Side-chain changes in a nanobody against an acetyltransferase

The target is an acetyltransferase from Leptothrix ochracea. The binding site spans a strand, a neighboring helix and the loop near the end of the chain. All structures and binding effects described here come from computation rather than experiment.

Target sequence: MPGCYAEMNGGLLLLAQWRGAIAGCGAFRQQVDVDYPNACEMKRLYVRPAFRRLGLGRILVQALMNQAYQAGYSTMLLDTLDDMETARELYASLGFIEVPPYHYSPVPGAHYLMVDLQGPLSAY

Starting nanobody: QVQLQESGGGLVQAGGSLRLSCAASGSTHSIVVNGWYRQAPGKEREQVAGIYSTGFTLYADSVKGRFTISRDNDTVYLQMNSLKPEDTAVYYCAAATSLRNNGILEYDYWGQGTQVTVSS

Predicted starting complex, target first:
Amino acid sequence: MPGCYAEMNGGLLLLAQWRGAIAGCGAFRQQVDVDYPNACEMKRLYVRPAFRRLGLGRILVQALMNQAYQAGYSTMLLDTLDDMETARELYASLGFIEVPPYHYSPVPGAHYLMVDLQGPLSAY
Amino acid sequence: QVQLQESGGGLVQAGGSLRLSCAASGSTHSIVVNGWYRQAPGKEREQVAGIYSTGFTLYADSVKGRFTISRDNDTVYLQMNSLKPEDTAVYYCAAATSLRNNGILEYDYWGQGTQVTVSS
């Protein structure tokens, strides 16, 4: 699967299966060169076509968010070229909001998203 | 309330196999996902596998092809094959019944843990 074996520098890679068949993957890694405290970046979310529209994308993103939360990260970032309403609705439903590019040389047409995994750092 | 009890841990030689069991009791119909976590001495707890009520399973890359999570009614299993010394840890089963407002699963219920020791 192309997305599951792409470059992965450190962090966590999750593999999803359905009855023994590989159905998708997703990863995150620590991100230190951004203006967000204690950040990670979600990478290489991929769902094989045979398993799309079965809720696996949500399952993978939720699992990555849970693992990042358990590891103590405060912020999860992602970039995506997918601007289809379905993908936008998924990320928004999980609390992601669009933010300015956090890469030095942003890809034209990419959307940059952020979610607060633990809420604001300052307490009231 | 959900109560979880692990069993099946022990000492095994490298290359060997163990099967962990997690018996759930109480309000088990509300469980959305079961997970297996492990914690080695001096390391943070990490998830190794999860099984969703929908039937999807998730695995950490470090255990792919060696570990298999399954569920039969209220018992969740972790079949561990080709064990390595690096797999030595206390293994915990966990259950989530709810989501936080931001979509993060709340693993509200944890077992007491079962020791797995893999000798070379």

Residues are numbered sequentially along each chain, not by an antibody scheme. In the starting model, the nanobody's CDR2 loop and adjoining framework form backbone hydrogen bonds with target Leu13, Leu15 and Gln17, while CDR3 lies near target Gln62, Met65 and Asn66. Each mutant is made from, and compared with, the best nanobody so far, called the parent.

Problem. What is the effect of tryptophan in place of Tyr52, tyrosine in place of Gly103 and glutamate in place of Ile104?

Solution. Together they are predicted to diminish binding greatly. In the parent, Tyr52 rests on target Ile59, the Gly103 backbone hydrogen-bonds to target Gln62, and Ile104 lies against target Met65, Asn66, Tyr69 and Leu117. The mutant cannot be placed reliably. Added bulk or a charge among greasy side chains could be responsible, but no single change can be blamed.

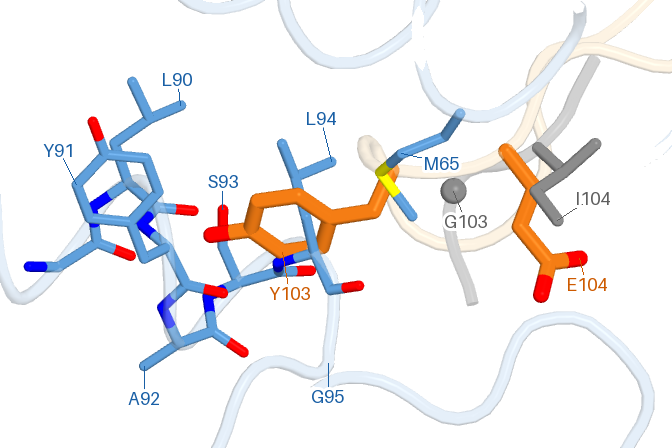
Tyrosine in place of Gly103 and glutamate in place of Ile104 are overlaid near target Met65 and Leu94, with old side chains gray, new ones orange and target residues blue. Dashes in these pictures mark polar contacts in a single prediction; only those that persist from model to model count as bonds in the text.

Problem. What does leucine in place of Tyr52 do?

Solution. It is expected to hurt badly. No dependable binding arrangement emerges. Although hydrophobic, leucine may lack the reach or flat face with which tyrosine covers target Ile59.

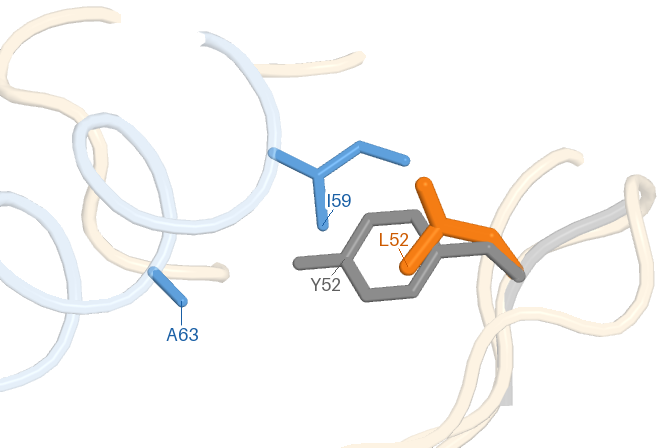
Leucine in place of Tyr52 is overlaid near target Ile59 and Ala63.

Problem. How do histidine in place of Gly55, phenylalanine in place of Tyr59 and arginine in place of Asn102 fare?

Solution. They are predicted to diminish binding. His55 gains packing against target Trp18 and Arg19 and hydrogen bonds to the latter, while Phe59 keeps the tyrosine's contacts with target Leu15 and Gln17. However, Arg102 loses the asparagine's hydrogen bond to the backbone of target Asp116, and nanobody Leu58 comes off target Ile59. These losses may outweigh the gains.

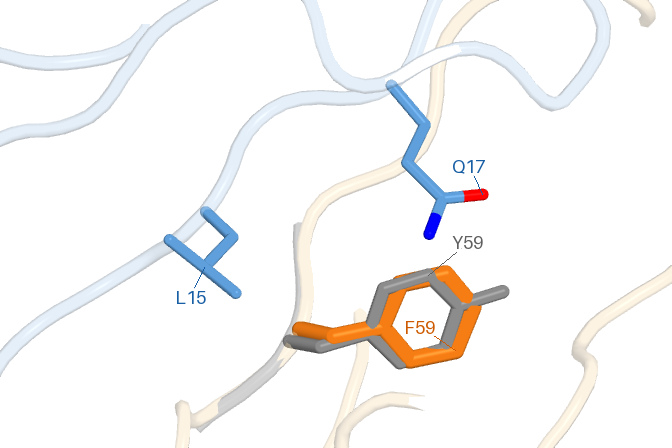
Phenylalanine in place of Tyr59 appears beside target Leu15 and Gln17.

Problem. What about lysine in place of Tyr52?

Solution. Lysine is predicted to diminish binding sharply. The nanobody's position becomes uncertain, perhaps because a flexible, charged chain is a poor substitute for a ring against hydrophobic target Ile59.

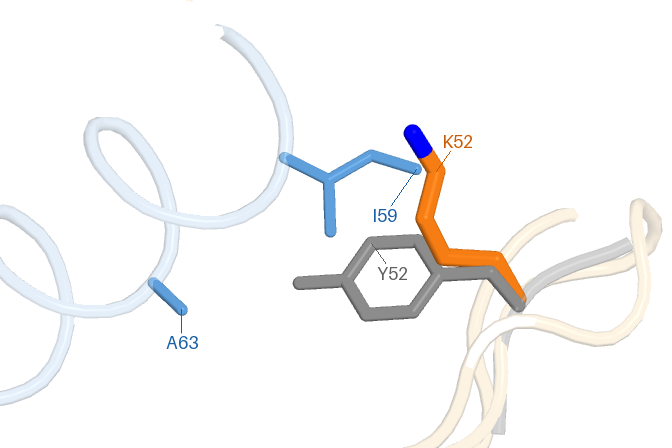
Lysine in place of Tyr52 is overlaid near target Ile59 and Ala63.

Problem. What follows from phenylalanine in place of Leu58, in CDR2?

Solution. This change is expected to hurt greatly. Leucine sits against target Ala16 and Ile59, and the ring keeps both while also reaching target Leu56 and Leu60. The contacts do not explain the result, though crowding between strand and helix is possible.

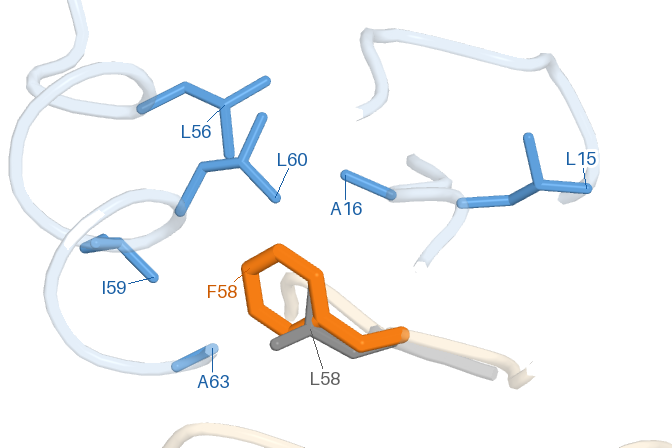
Phenylalanine in place of Leu58 is shown among target Ala16, Leu56, Ile59 and Leu60.

Problem. What happens with tyrosine in place of Arg100, in CDR3?

Solution. It is predicted to boost binding, and this mutant becomes the parent. Arginine only grazes target Tyr69 and Leu117, and tyrosine only grazes target Arg58, so direct contacts offer no clear reason.

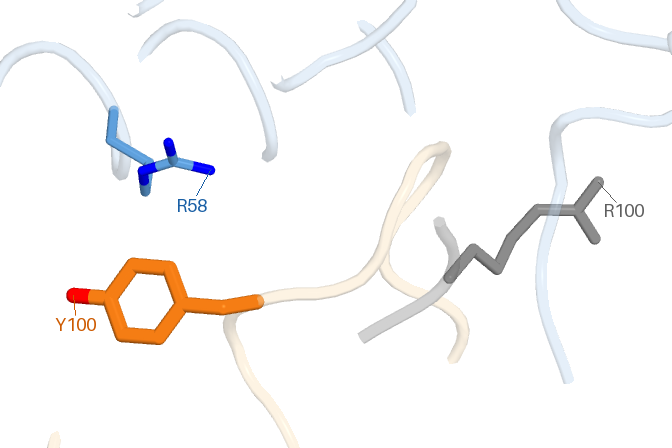
Tyrosine in place of Arg100 is overlaid near target Arg58.

Problem. How does glutamine in place of Leu105 compare?

Solution. Predicted binding is about the same, and the parent stays. Both side chains merely brush target Gln62 and Asn66, which may leave little to lose. Added packing elsewhere, of nanobody Phe56 on target Phe51 and nanobody Ile104 on target Met65, brings no evident benefit.

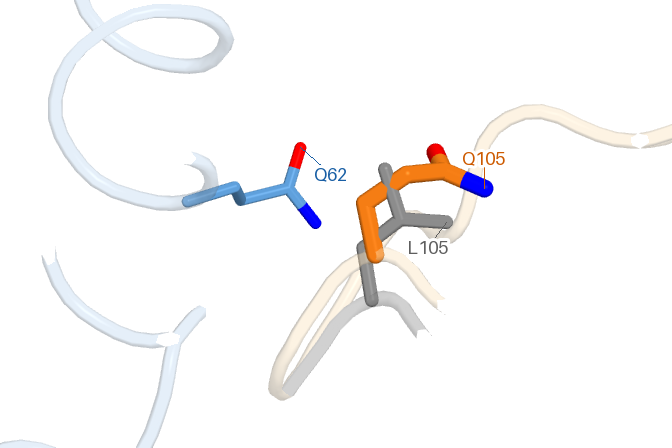
Glutamine in place of Leu105 appears beside target Gln62.

Problem. What comes of glycine in place of Asn101, serine in place of Gly103 and phenylalanine in place of Ile104?

Solution. The combination is expected to help, and all three changes join Tyr100 in the new parent. Where Ile104 leans on target Asn66 and Leu117, Phe104 nestles among target Gln62, Met65, Leu94 and Leu121, its backbone hydrogen-bonding to target Asn66. Gly101 makes scant contact and Ser103 none that persists. Nanobody Asn102 gains hydrogen bonds to the target backbone at Gly119 and Leu121, and nanobody Leu105 now meets target Met65. The ring may fill a largely hydrophobic patch while glycine lets the loop adjust, but their contributions cannot be separated.

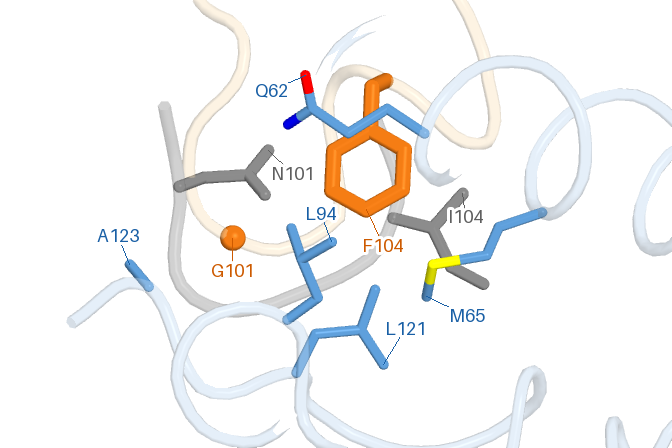
Phenylalanine in place of Ile104 and glycine in place of Asn101 are overlaid near target Met65, Leu94, Leu121 and Ala123.

Problem. What do leucine in place of Thr54, serine in place of Tyr59 and tyrosine in place of Leu105 do?

Solution. They are predicted to diminish binding steeply. Position 54 stays marginal to the interface. Ser59 keeps the backbone bond to target Leu15 but loses the packing on target Gln17. Tyr105 retains leucine's packing on target Met65, Tyr69, Leu117 and Leu121, but its backbone no longer bonds to target Gln70. Nanobody Asn102 also loses its hydrogen bonds, and nanobody Phe56 exchanges target Ile59 for Phe51. The harm may thus be spread over both loops, despite new packing of nanobody Tyr100 on target Arg58.

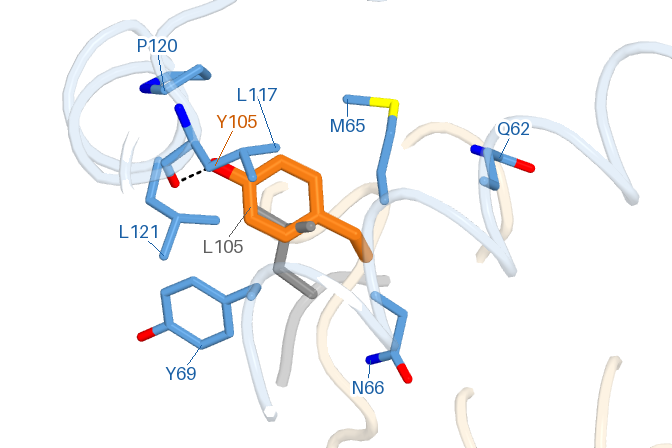
Tyrosine in place of Leu105 is shown among target Met65, Tyr69, Leu117 and Leu121.

Problem. What is the effect of valine in place of Phe56, in CDR2?

Solution. Valine is expected to hurt severely. The parent's ring spans target Trp18, Leu54, Leu56 and Ile59, whereas valine holds no lasting contact and is probably too short for this hydrophobic cluster. The nanobody shifts, and its Glu106 loses hold of target Tyr69.

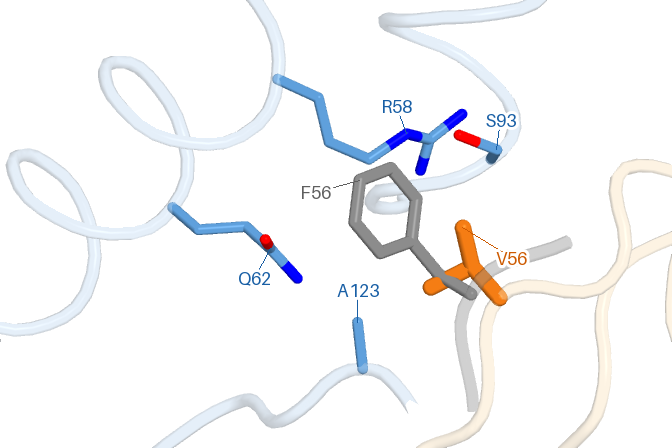
Valine in place of Phe56 is shown in an overlay with target Arg58, Gln62, Ser93 and Ala123.

Problem. How do arginine in place of Tyr52, glutamine in place of Phe104 and leucine in place of Tyr107 fare?

Solution. They are predicted to diminish binding greatly, and the model settles on no trustworthy complex. Tyr107 hardly reaches target Asn66, so the likelier causes are the polar replacements for the rings on target Ile59 and the patch around target Met65.

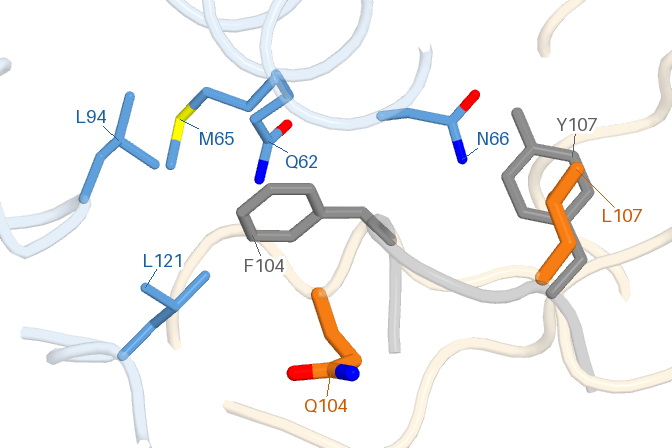
Glutamine in place of Phe104 and leucine in place of Tyr107 are overlaid near target Met65, Asn66, Leu94 and Leu121.

Problem. What about isoleucine in place of Leu58?

Solution. It is expected to make little difference, so leucine is kept. Isoleucine holds target Ala16 and Ile59 and adds target Leu14 and Leu60. Given the phenylalanine result, size may matter more here than extra contacts.

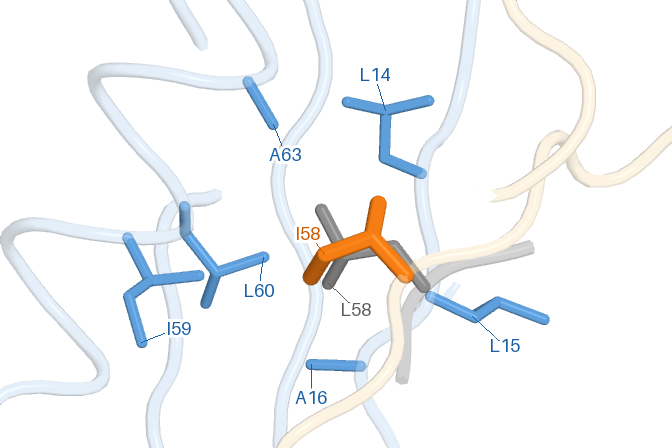
Isoleucine in place of Leu58 appears among target Leu14, Ala16, Ile59 and Leu60.

Problem. What happens with glycine in place of Tyr52, proline in place of Gly101 and valine in place of Asn102?

Solution. These changes are expected to hurt badly, leaving the mutant's placement unresolved. Glycine offers no side chain to target Ile59, and valine's side chain cannot hydrogen-bond to target Gly119 and Leu121. Proline may also constrain CDR3. Any of these could contribute.

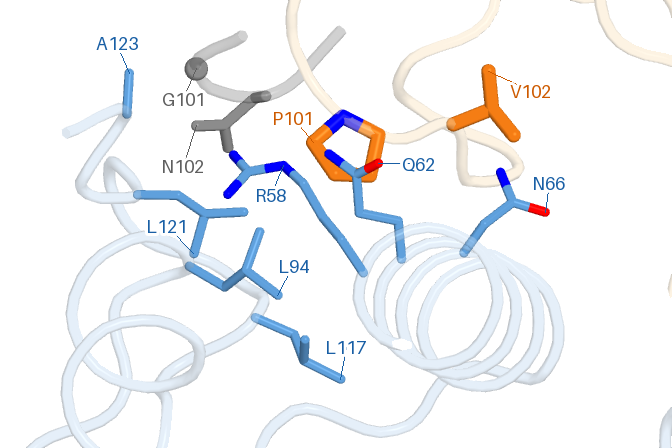
Valine in place of Asn102 and proline in place of Gly101 are overlaid near target Leu117, Leu121 and Ala123.

Problem. What does aspartate in place of Gly101 do?

Solution. It is predicted to diminish binding sharply, with no reliable arrangement on the target. Glycine only skims target Leu121 and Ala123, so lost contacts explain little. The loop may need its flexibility, or may lack room for a charged side chain.

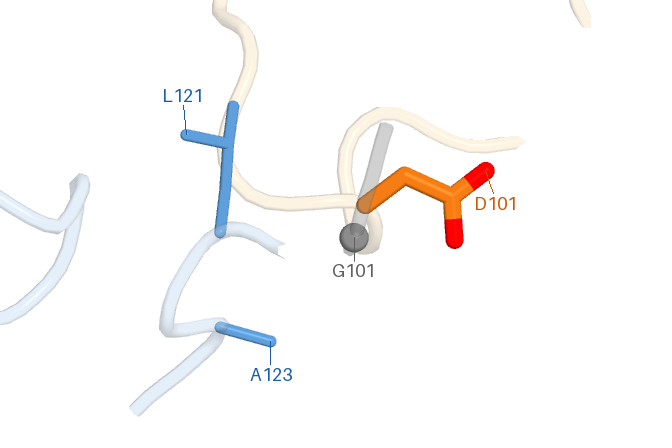
Aspartate in place of Gly101 is overlaid near target Leu121 and Ala123.

Problem. How does serine in place of Phe56 compare?

Solution. Serine is expected to hurt greatly, and the complex cannot be modelled with confidence. Small and polar, it presumably leaves target Trp18, Leu54, Leu56 and Ile59 uncovered, in keeping with the valine result.

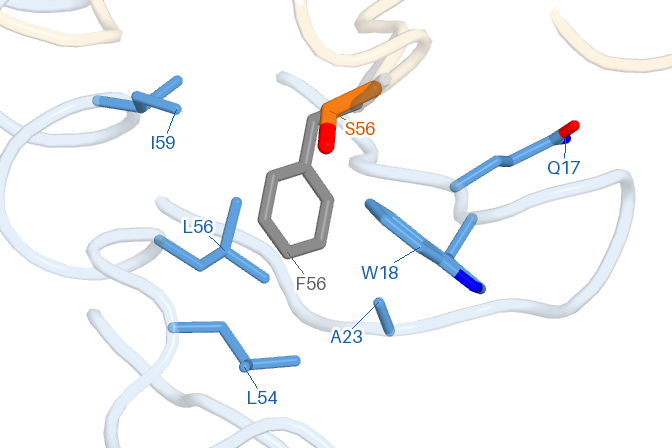
Serine in place of Phe56 is overlaid near target Trp18, Leu54, Leu56 and Ile59.

The best design carries tyrosine in place of Arg100, glycine in place of Asn101, serine in place of Gly103 and phenylalanine in place of Ile104. It is predicted to bind far better than the start, with a confidently modelled interface.

Final nanobody: QVQLQESGGGLVQAGGSLRLSCAASGSTHSIVVNGWYRQAPGKEREQVAGIYSTGFTLYADSVKGRFTISRDNDTVYLQMNSLKPEDTAVYYCAAATSLYGNSFLEYDYWGQGTQVTVSS

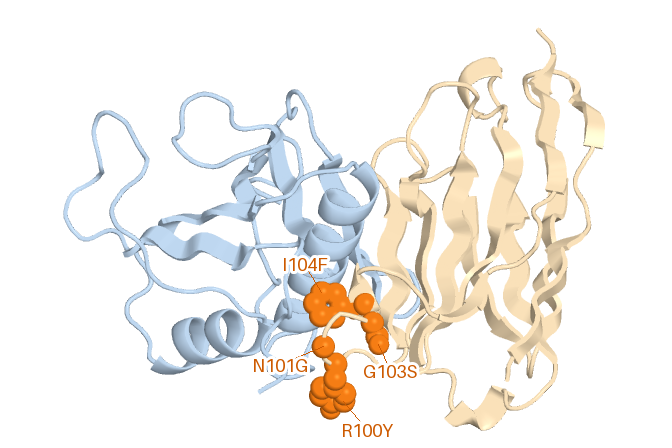
The final complex shows the target in pale blue, the nanobody in pale orange and the changed side chains as orange spheres.

In CDR2, the predictions favor backbone pairing with the target strand, supported by Tyr52 on target Ile59, Phe56 in the cluster around target Trp18, and leucine or isoleucine at position 58. In CDR3, they favor glycine at 101, Asn102 bonding to the target backbone, and hydrophobic Phe104 and Leu105 around target Met65 and Leu121, although the case for those last three rests on combined changes. They disfavor replacing the nanobody's rings at 52 and 56 with the non-aromatic side chains tried, putting phenylalanine at 58, or placing aspartate at 101.